# Fitting a minibinder to a bacterial WYL domain protein

The surface this binder covers is a patch of strands, short stretches of helix and a loop on a bacterial WYL domain-containing protein. It mixes nonpolar side chains with charged ones, and our 93-residue helical minibinder meets it with its first two helices.

Target sequence: MDRDIRRAIANKRLIELLYESKRRVAEPHDYGIQKGAAKLLVYQVGGESSSRIPGWKHLDVAKIERLVVLDQAFRGSRGAAHRHHKSWDVLFARVE

Starting binder: NEEEDEAQLRVIEDAMVYTIVERVLGKRSKGEPVTEAVVEEVVSEIPRRMLRPVYRRRRRSPRRSRRRLRRLLRRRLRALRRRVRRILRRLRR

Computed backbone of the complex, before any changes:
Amino acid sequence: MDRDIRRAIANKRLIELLYESKRRVAEPHDYGIQKGAAKLLVYQVGGESSSRIPGWKHLDVAKIERLVVLDQAFRGSRGAAHRHHKSWDVLFARVE
Amino acid sequence: NEEEDEAQLRVIEDAMVYTIVERVLGKRSKGEPVTEAVVEEVVSEIPRRMLRPVYRRRRRSPRRSRRRLRRLLRRRLRALRRRVRRILRRLRR
């Protein structure tokens, strides 16, 4: 899972995953340690959510299931403004 | 929350292995000799840095819980060190 997340971010590929029993399609943006847990910041563009789609989701990586890197690309970073609410203890990868 | 700790550690452990291997390969690509001392330095530094927030998260936990976490981490870190060295031996060829 770690390698797939890093590869998807580096190559600007969409990911599909199962999270909280929901299938999600999203852009992976930031991956690292936040408050002592592995987290993934995504922009969800498809699938299911209890909240609005498209939109930002902060996922606990330990709860991610069936992650697949898709062939579909996305444009990359959506700007730094969306990241101002989050500080990272350790940043493994960030999309450019 | 022992089950949650184990799940988090599995994720972070994979990330540590990747980071250590990439750091050592980066030193080799810059022409630095990759000695046993260099490998030991990286294998000690990366887990210390990445696990510090994990220890901070548990700072307010009961002493018994913190002690169990430290014992678990020592065992996992010994296994991680063996895993990293095995990977690096294969990549030297």

The structures here are computed rather than measured, so read every effect on binding as a prediction. Each mutant carries one or more swaps in the binder and is compared with the parent sequence, the best design up to that point.

## 1. Positions 7, 8 and 57

Problem: Would you expect swapping alanine 7 to tryptophan, glutamine 8 to leucine and arginine 57 to glutamine to destabilise the complex?

Solution: Yes, severely: the prediction no longer places the binder reliably. In the parent, Gln8 rests against the target's Ala37 and Ala62 and hydrogen-bonds to its Asp60 and Ala38 backbone. Leucine cannot make those bonds, though the other swaps may share the blame.

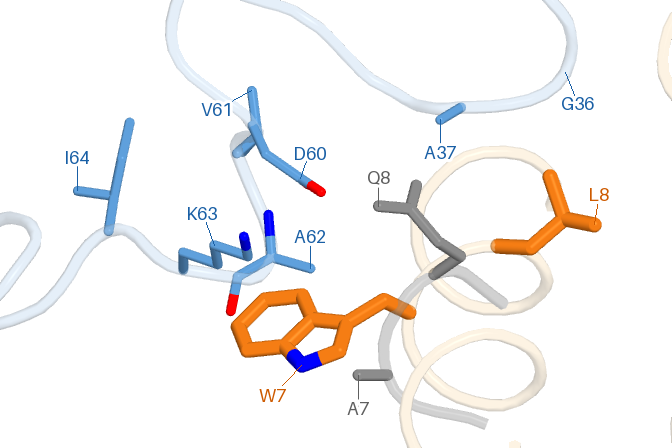
Leu8 and Trp7 overlaid on the parent's pose near target Ala37, Asp60 and Ala62, with old side chains gray, new ones orange and target residues blue. Each close-up shows one of several predicted models, with close polar atoms joined by dashes; the text counts only contacts that most of the models share.

## 2. Position 15

Problem: Is alanine 15 to glutamate predicted to improve on the parent sequence?

Solution: No, it is a large step backward, with no dependable binding mode. Ala15, on the first helix, sits against the target's Phe92. A longer, charged side chain probably suits that nonpolar contact poorly.

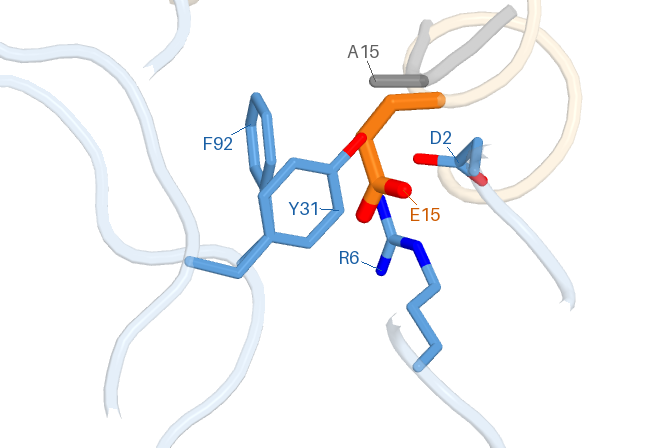
Glu15 overlaid on the parent's pose near target Asp2, Arg6, Tyr31 and Phe92.

## 3. Position 8

Problem: Does the glutamine 8 to aspartate mutant show enhanced affinity?

Solution: No, predicted affinity is diminished. Asp8 loses glutamine's hydrogen bonds and only grazes the target's Ala37 and Ala62. It is shorter, and its negative charge may be unwelcome near the target's Asp60.

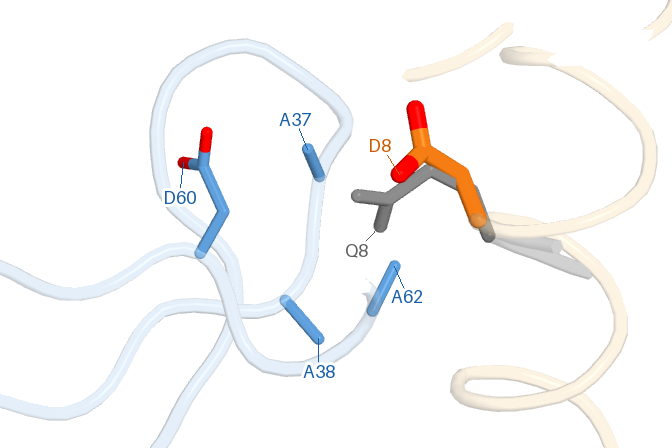
The swap to Asp8 beside target Ala37, Ala38, Asp60 and Ala62.

## 4. Positions 8, 12 and 57

Problem: Should swapping glutamine 8 to tyrosine, isoleucine 12 to serine and arginine 57 to leucine destabilise the complex?

Solution: Yes, it is likely much less stable, and its arrangement is uncertain. Ile12 normally makes a hydrophobic contact with the target's Ile33. Small, polar serine is a poor substitute and tyrosine may crowd position 8, but the effects cannot be separated.

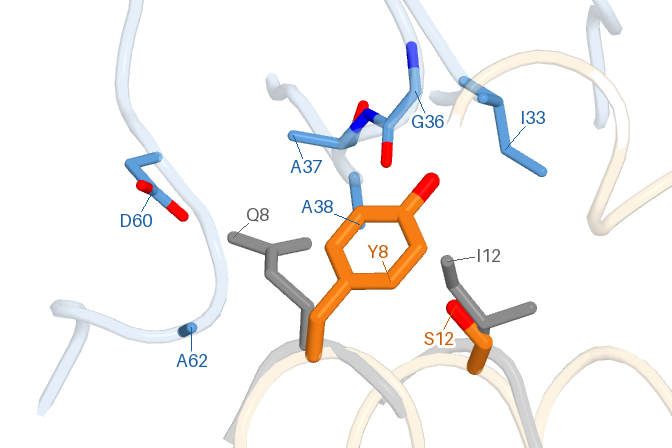
Tyr8 and Ser12 overlaid on the parent's pose near target Ile33, Ala37 and Asp60.

## 5. Positions 19, 49 and 54

Problem: Are threonine 19 to glutamate, arginine 49 to leucine and valine 54 to lysine together a predicted improvement?

Solution: No, they are a major setback, leaving no trustworthy pose. In the parent, Thr19 and Arg49 just brush the target's Arg6 and Val90, respectively, while Val54 lies against its Gly36. A long, charged lysine at that close contact is one plausible culprit.

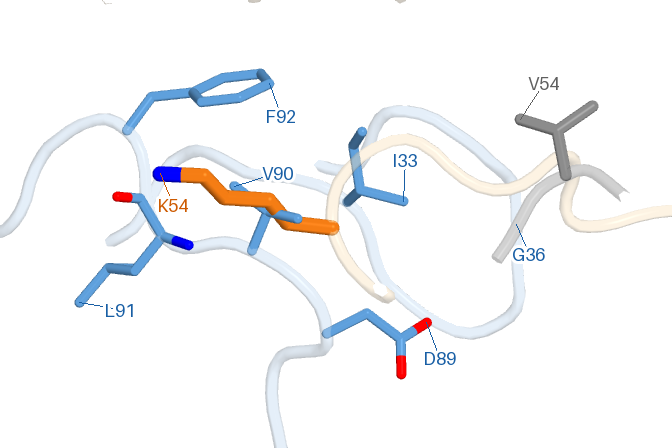
Lys54 overlaid on the parent's pose near target Ile33, Gly36 and Asp89.

## 6. Position 57

Problem: Does arginine 57 to alanine enhance affinity?

Solution: Yes, predicted affinity is enhanced, and this mutant becomes the parent sequence. Arg57, on the second helix, leaned on the target's Gly36, whereas alanine only skims that residue and Lys35. The gain may come from removing bulk and positive charge beside a lysine-bearing loop.

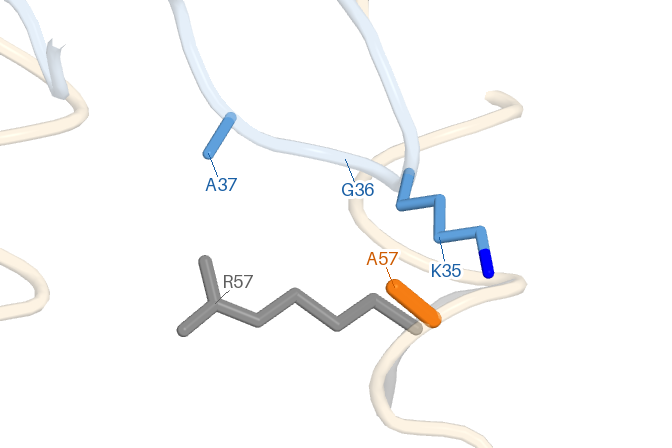
The swap to Ala57 beside target Lys35, Gly36 and Ala37.

## 7. Positions 8, 12 and 15

Problem: Would you expect glutamine 8 to valine, isoleucine 12 to tyrosine and alanine 15 to phenylalanine to destabilise the complex?

Solution: Yes, the predicted loss is large, and no convincing pose emerges. Valine cannot reproduce Gln8's hydrogen bonds, and aromatic rings may overfill the spaces against the target's Ile33 and Phe92. Any of these could be responsible.

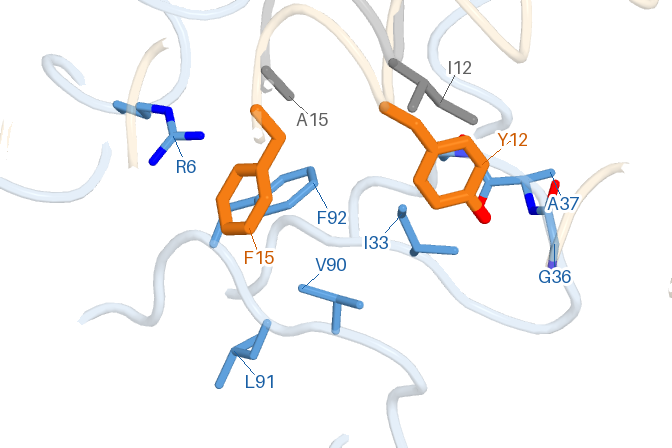
Phe15 and Tyr12 overlaid on the parent's pose near target Arg6, Ile33 and Phe92.

## 8. Positions 7, 53 and 58

Problem: Is a mutant with alanine 7 to tyrosine, proline 53 to phenylalanine and arginine 58 to leucine predicted to beat the parent?

Solution: No, it falls far behind, with its placement unresolved. The parent's Pro53 nestles against the target's Ile33 and Asp89, while Ala7 and Arg58 are peripheral. Phenylalanine may be too large there, though it is not tested alone.

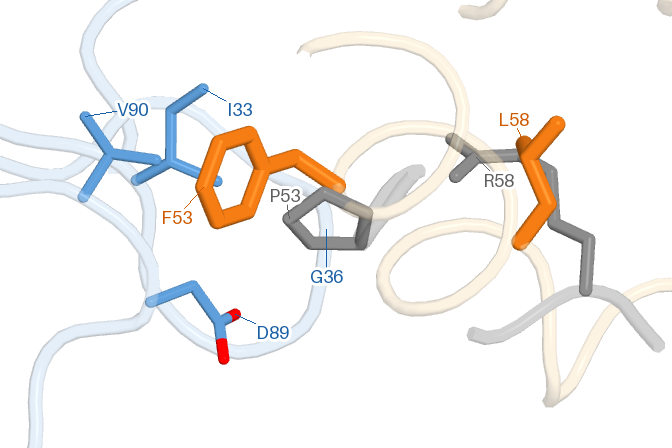
Phe53 and Leu58 overlaid on the parent's pose near target Ile33, Gly36 and Asp89.

## 9. Position 3

Problem: Does glutamate 3 to alanine raise affinity?

Solution: No, predicted affinity is comparable, and the parent stays. Neither side chain, near the start of the first helix, makes lasting contact with the target.

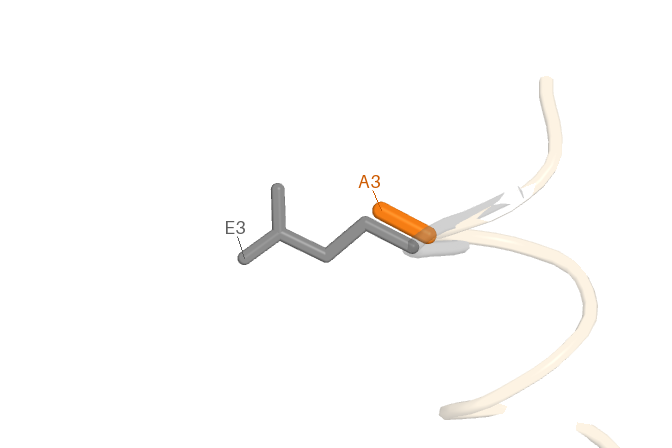
The swap to Ala3, with no target residue close enough to draw.

## 10. Position 15

Problem: Would alanine 15 to serine destabilise the complex?

Solution: Yes, the complex is likely destabilised. Ser15 keeps the contact with the target's Phe92 and even adds hydrogen bonds to its Asp2 and Arg6. Those bonds may not repay the cost of taking a hydroxyl out of water. Like the glutamate result, this suggests a nonpolar site.

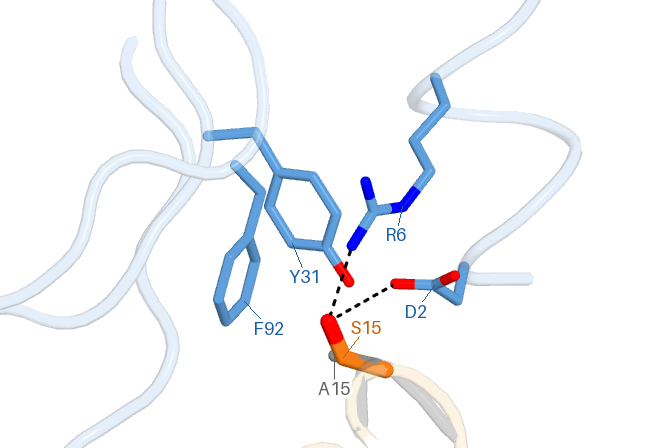
The swap to Ser15 among target Asp2, Arg6, Tyr31 and Phe92.

## 11. Position 49

Problem: Is arginine 49 to lysine a predicted improvement?

Solution: No, the two are roughly equal, so Arg49 remains. Both side chains are long and positive, and both make only glancing contact with the target's Val90.

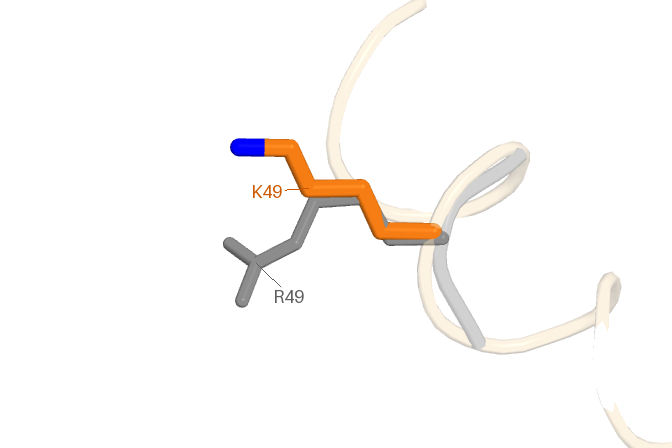
The swap to Lys49, with no target residue close enough to draw.

## 12. Position 27

Problem: Does the lysine 27 to arginine mutant bind more tightly?

Solution: No, its predicted affinity is about the same, and the swap is not kept. The charge is conserved, and this first-helix position has no persistent target contact either way.

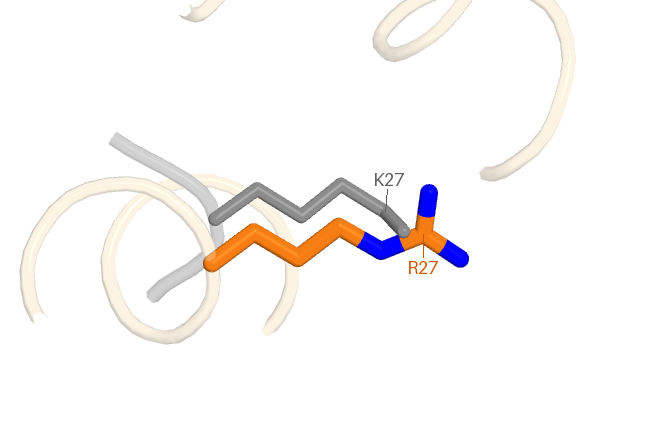
The swap to Arg27, with no target residue near enough to show.

## 13. Positions 1, 57 and 93

Problem: Would you expect asparagine 1 to glutamine, alanine 57 to arginine and arginine 93 to glutamine to destabilise the complex?

Solution: Yes, it is likely less stable. The binder's two ends do not engage the target before or after, while Arg57 settles back against the target's Gly36. Since mutant 6 isolates the reverse swap, arginine is the probable cause.

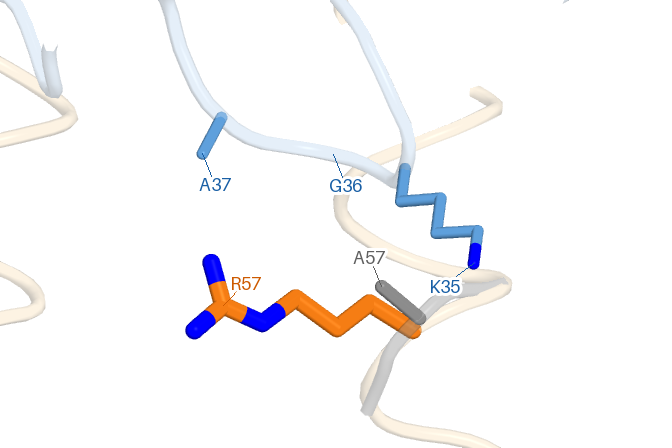
The swap to Arg57 beside target Lys35, Gly36 and Ala37.

## 14. Positions 18, 53 and 57

Problem: Are tyrosine 18 to histidine, proline 53 to leucine and alanine 57 to glutamine predicted to improve on the parent?

Solution: No, they are a big step backward. Tyr18 lay against the target's Arg6, but His18 contacts its Asp2 and Arg3, hydrogen-bonding to Asp2. Leu53 leaves the target's Ile33 and Asp89 for Val90, and Gln57 still just skims the loop.

The binder's Thr19 and Ala15 backbone gain hydrogen bonds to the target's Arg6, yet its Met50 and Val54 lose their hold on the target's Phe92 and Gly36. The binder seems to shift, trading away nonpolar contacts.

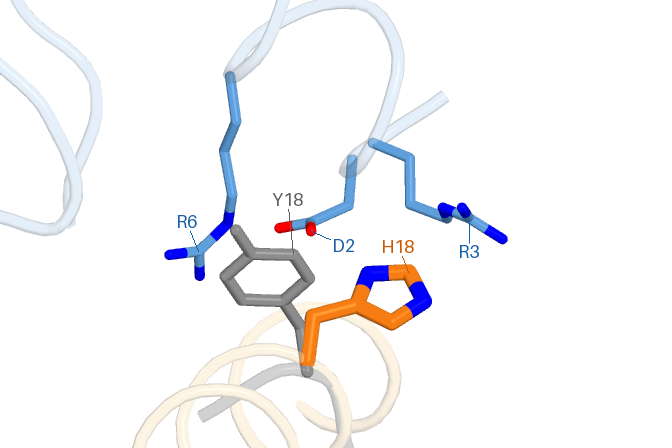
The swap to His18 beside target Asp2, Arg3 and Arg6.

## 15. Positions 11, 50 and 65

Problem: Do valine 11 to proline, methionine 50 to tyrosine and serine 65 to alanine enhance affinity?

Solution: Yes, predicted affinity rises, and all three swaps enter the parent sequence. Pro11 keeps valine's contacts with the target's Ala38, Val61 and Ala62. Where Met50 met only the target's Phe92, Tyr50 also covers Ile33 and Val90. Ala65, on the third helix, stays off the interface.

Meanwhile the binder's Gln8 loses its contact with the target's Ala37 and its bond to the Ala38 backbone. Tyrosine's wider coverage could explain the gain, but no mutant isolates it.

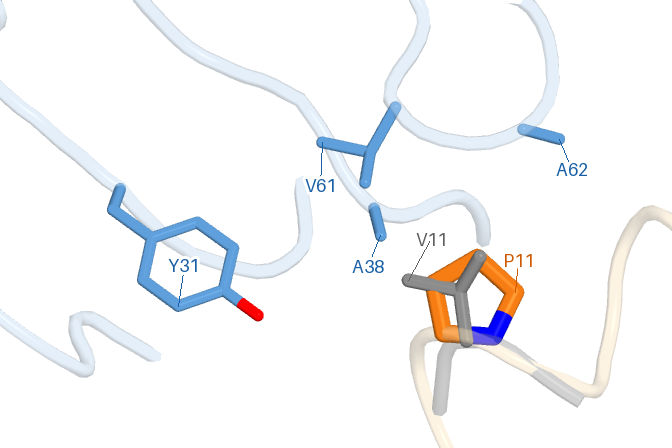
The swap to Pro11 among target Tyr31, Ala38, Val61 and Ala62.

## 16. Positions 8, 49 and 55

Problem: Should glutamine 8 to asparagine, arginine 49 to lysine and tyrosine 55 to arginine destabilise the complex?

Solution: No, stability likely stays the same, and the parent is retained. Asn8 gives up the hydrogen bond to the target's Asp60, merely brushing it and Ala62, so that bond may be dispensable here. Lys49 still grazes the target's Val90, and position 55 makes no regular contact.

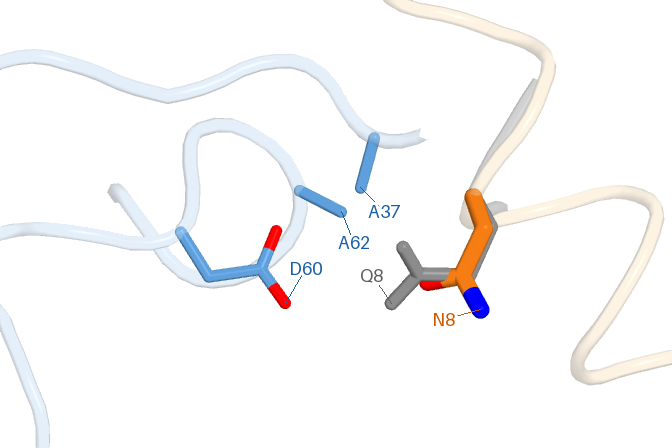
The swap to Asn8 near target Ala37, Asp60 and Ala62.

## 17. Positions 8, 50 and 57

Problem: Is a mutant with glutamine 8 to serine, tyrosine 50 to isoleucine and alanine 57 to threonine predicted to be an improvement?

Solution: No, it is far worse, with no reliable pose. Isoleucine may not span the target's Ile33, Val90 and Phe92 as tyrosine does. Serine also shortens the side chain facing the target's Asp60, and threonine adds bulk by its loop, so the cause is unclear.

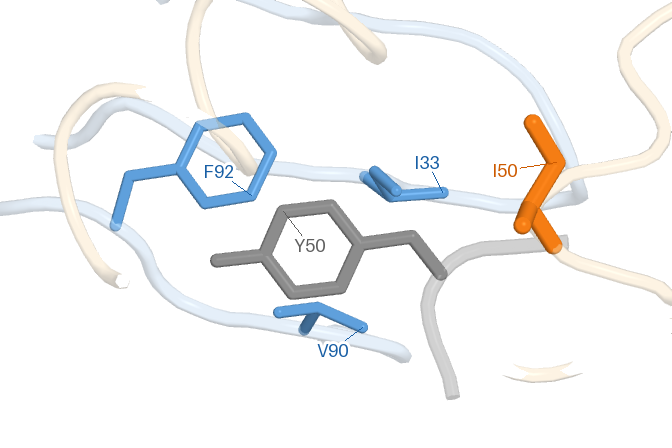
Ile50 overlaid on the parent's pose near target Ile33, Val90 and Phe92.

## What this target wants

The best design is mutant 15, which carries Pro11, Tyr50, Ala57 and Ala65. It is predicted to outperform the starting binder, and its interface is modelled with confidence.

Final binder: NEEEDEAQLRPIEDAMVYTIVERVLGKRSKGEPVTEAVVEEVVSEIPRRYLRPVYRARRRSPRRARRRLRRLLRRRLRALRRRVRRILRRLRR

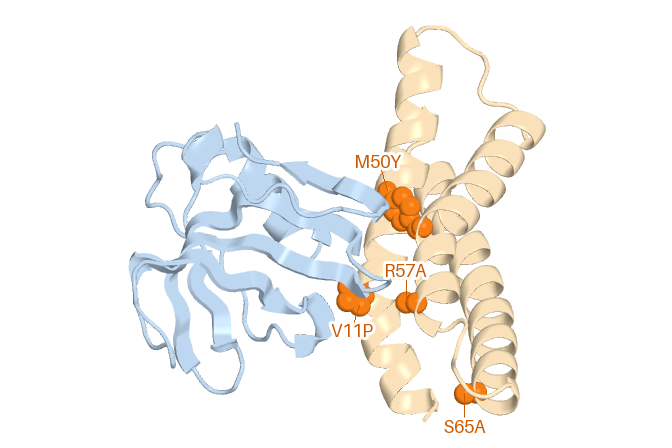
The whole final complex, with the target pale blue, the binder pale orange and side chains that differ from the start as orange spheres.

The predictions favor covering the target's nonpolar strand residues. The binder's Ile12 and Pro53 meet the target's Ile33, Ala15 meets Phe92, and the broad ring of Tyr50 spans both along with Val90. Compact, nonpolar side chains suit binder position 11, against the target's Ala38, Val61 and Ala62, and position 54, against its Gly36.

At the edges, the models favor a neutral amide at binder position 8 near the target's Asp60 and alanine at 57 beside its loop, and they retain Tyr18 against its Arg6.

They disfavor aspartate at 8, serine or glutamate at 15, and arginine at 57. Larger side chains at 12, 15 and 53 also look risky, though that evidence comes from combined swaps. Extra hydrogen bonds alone are no sign of a better predicted fit on this surface.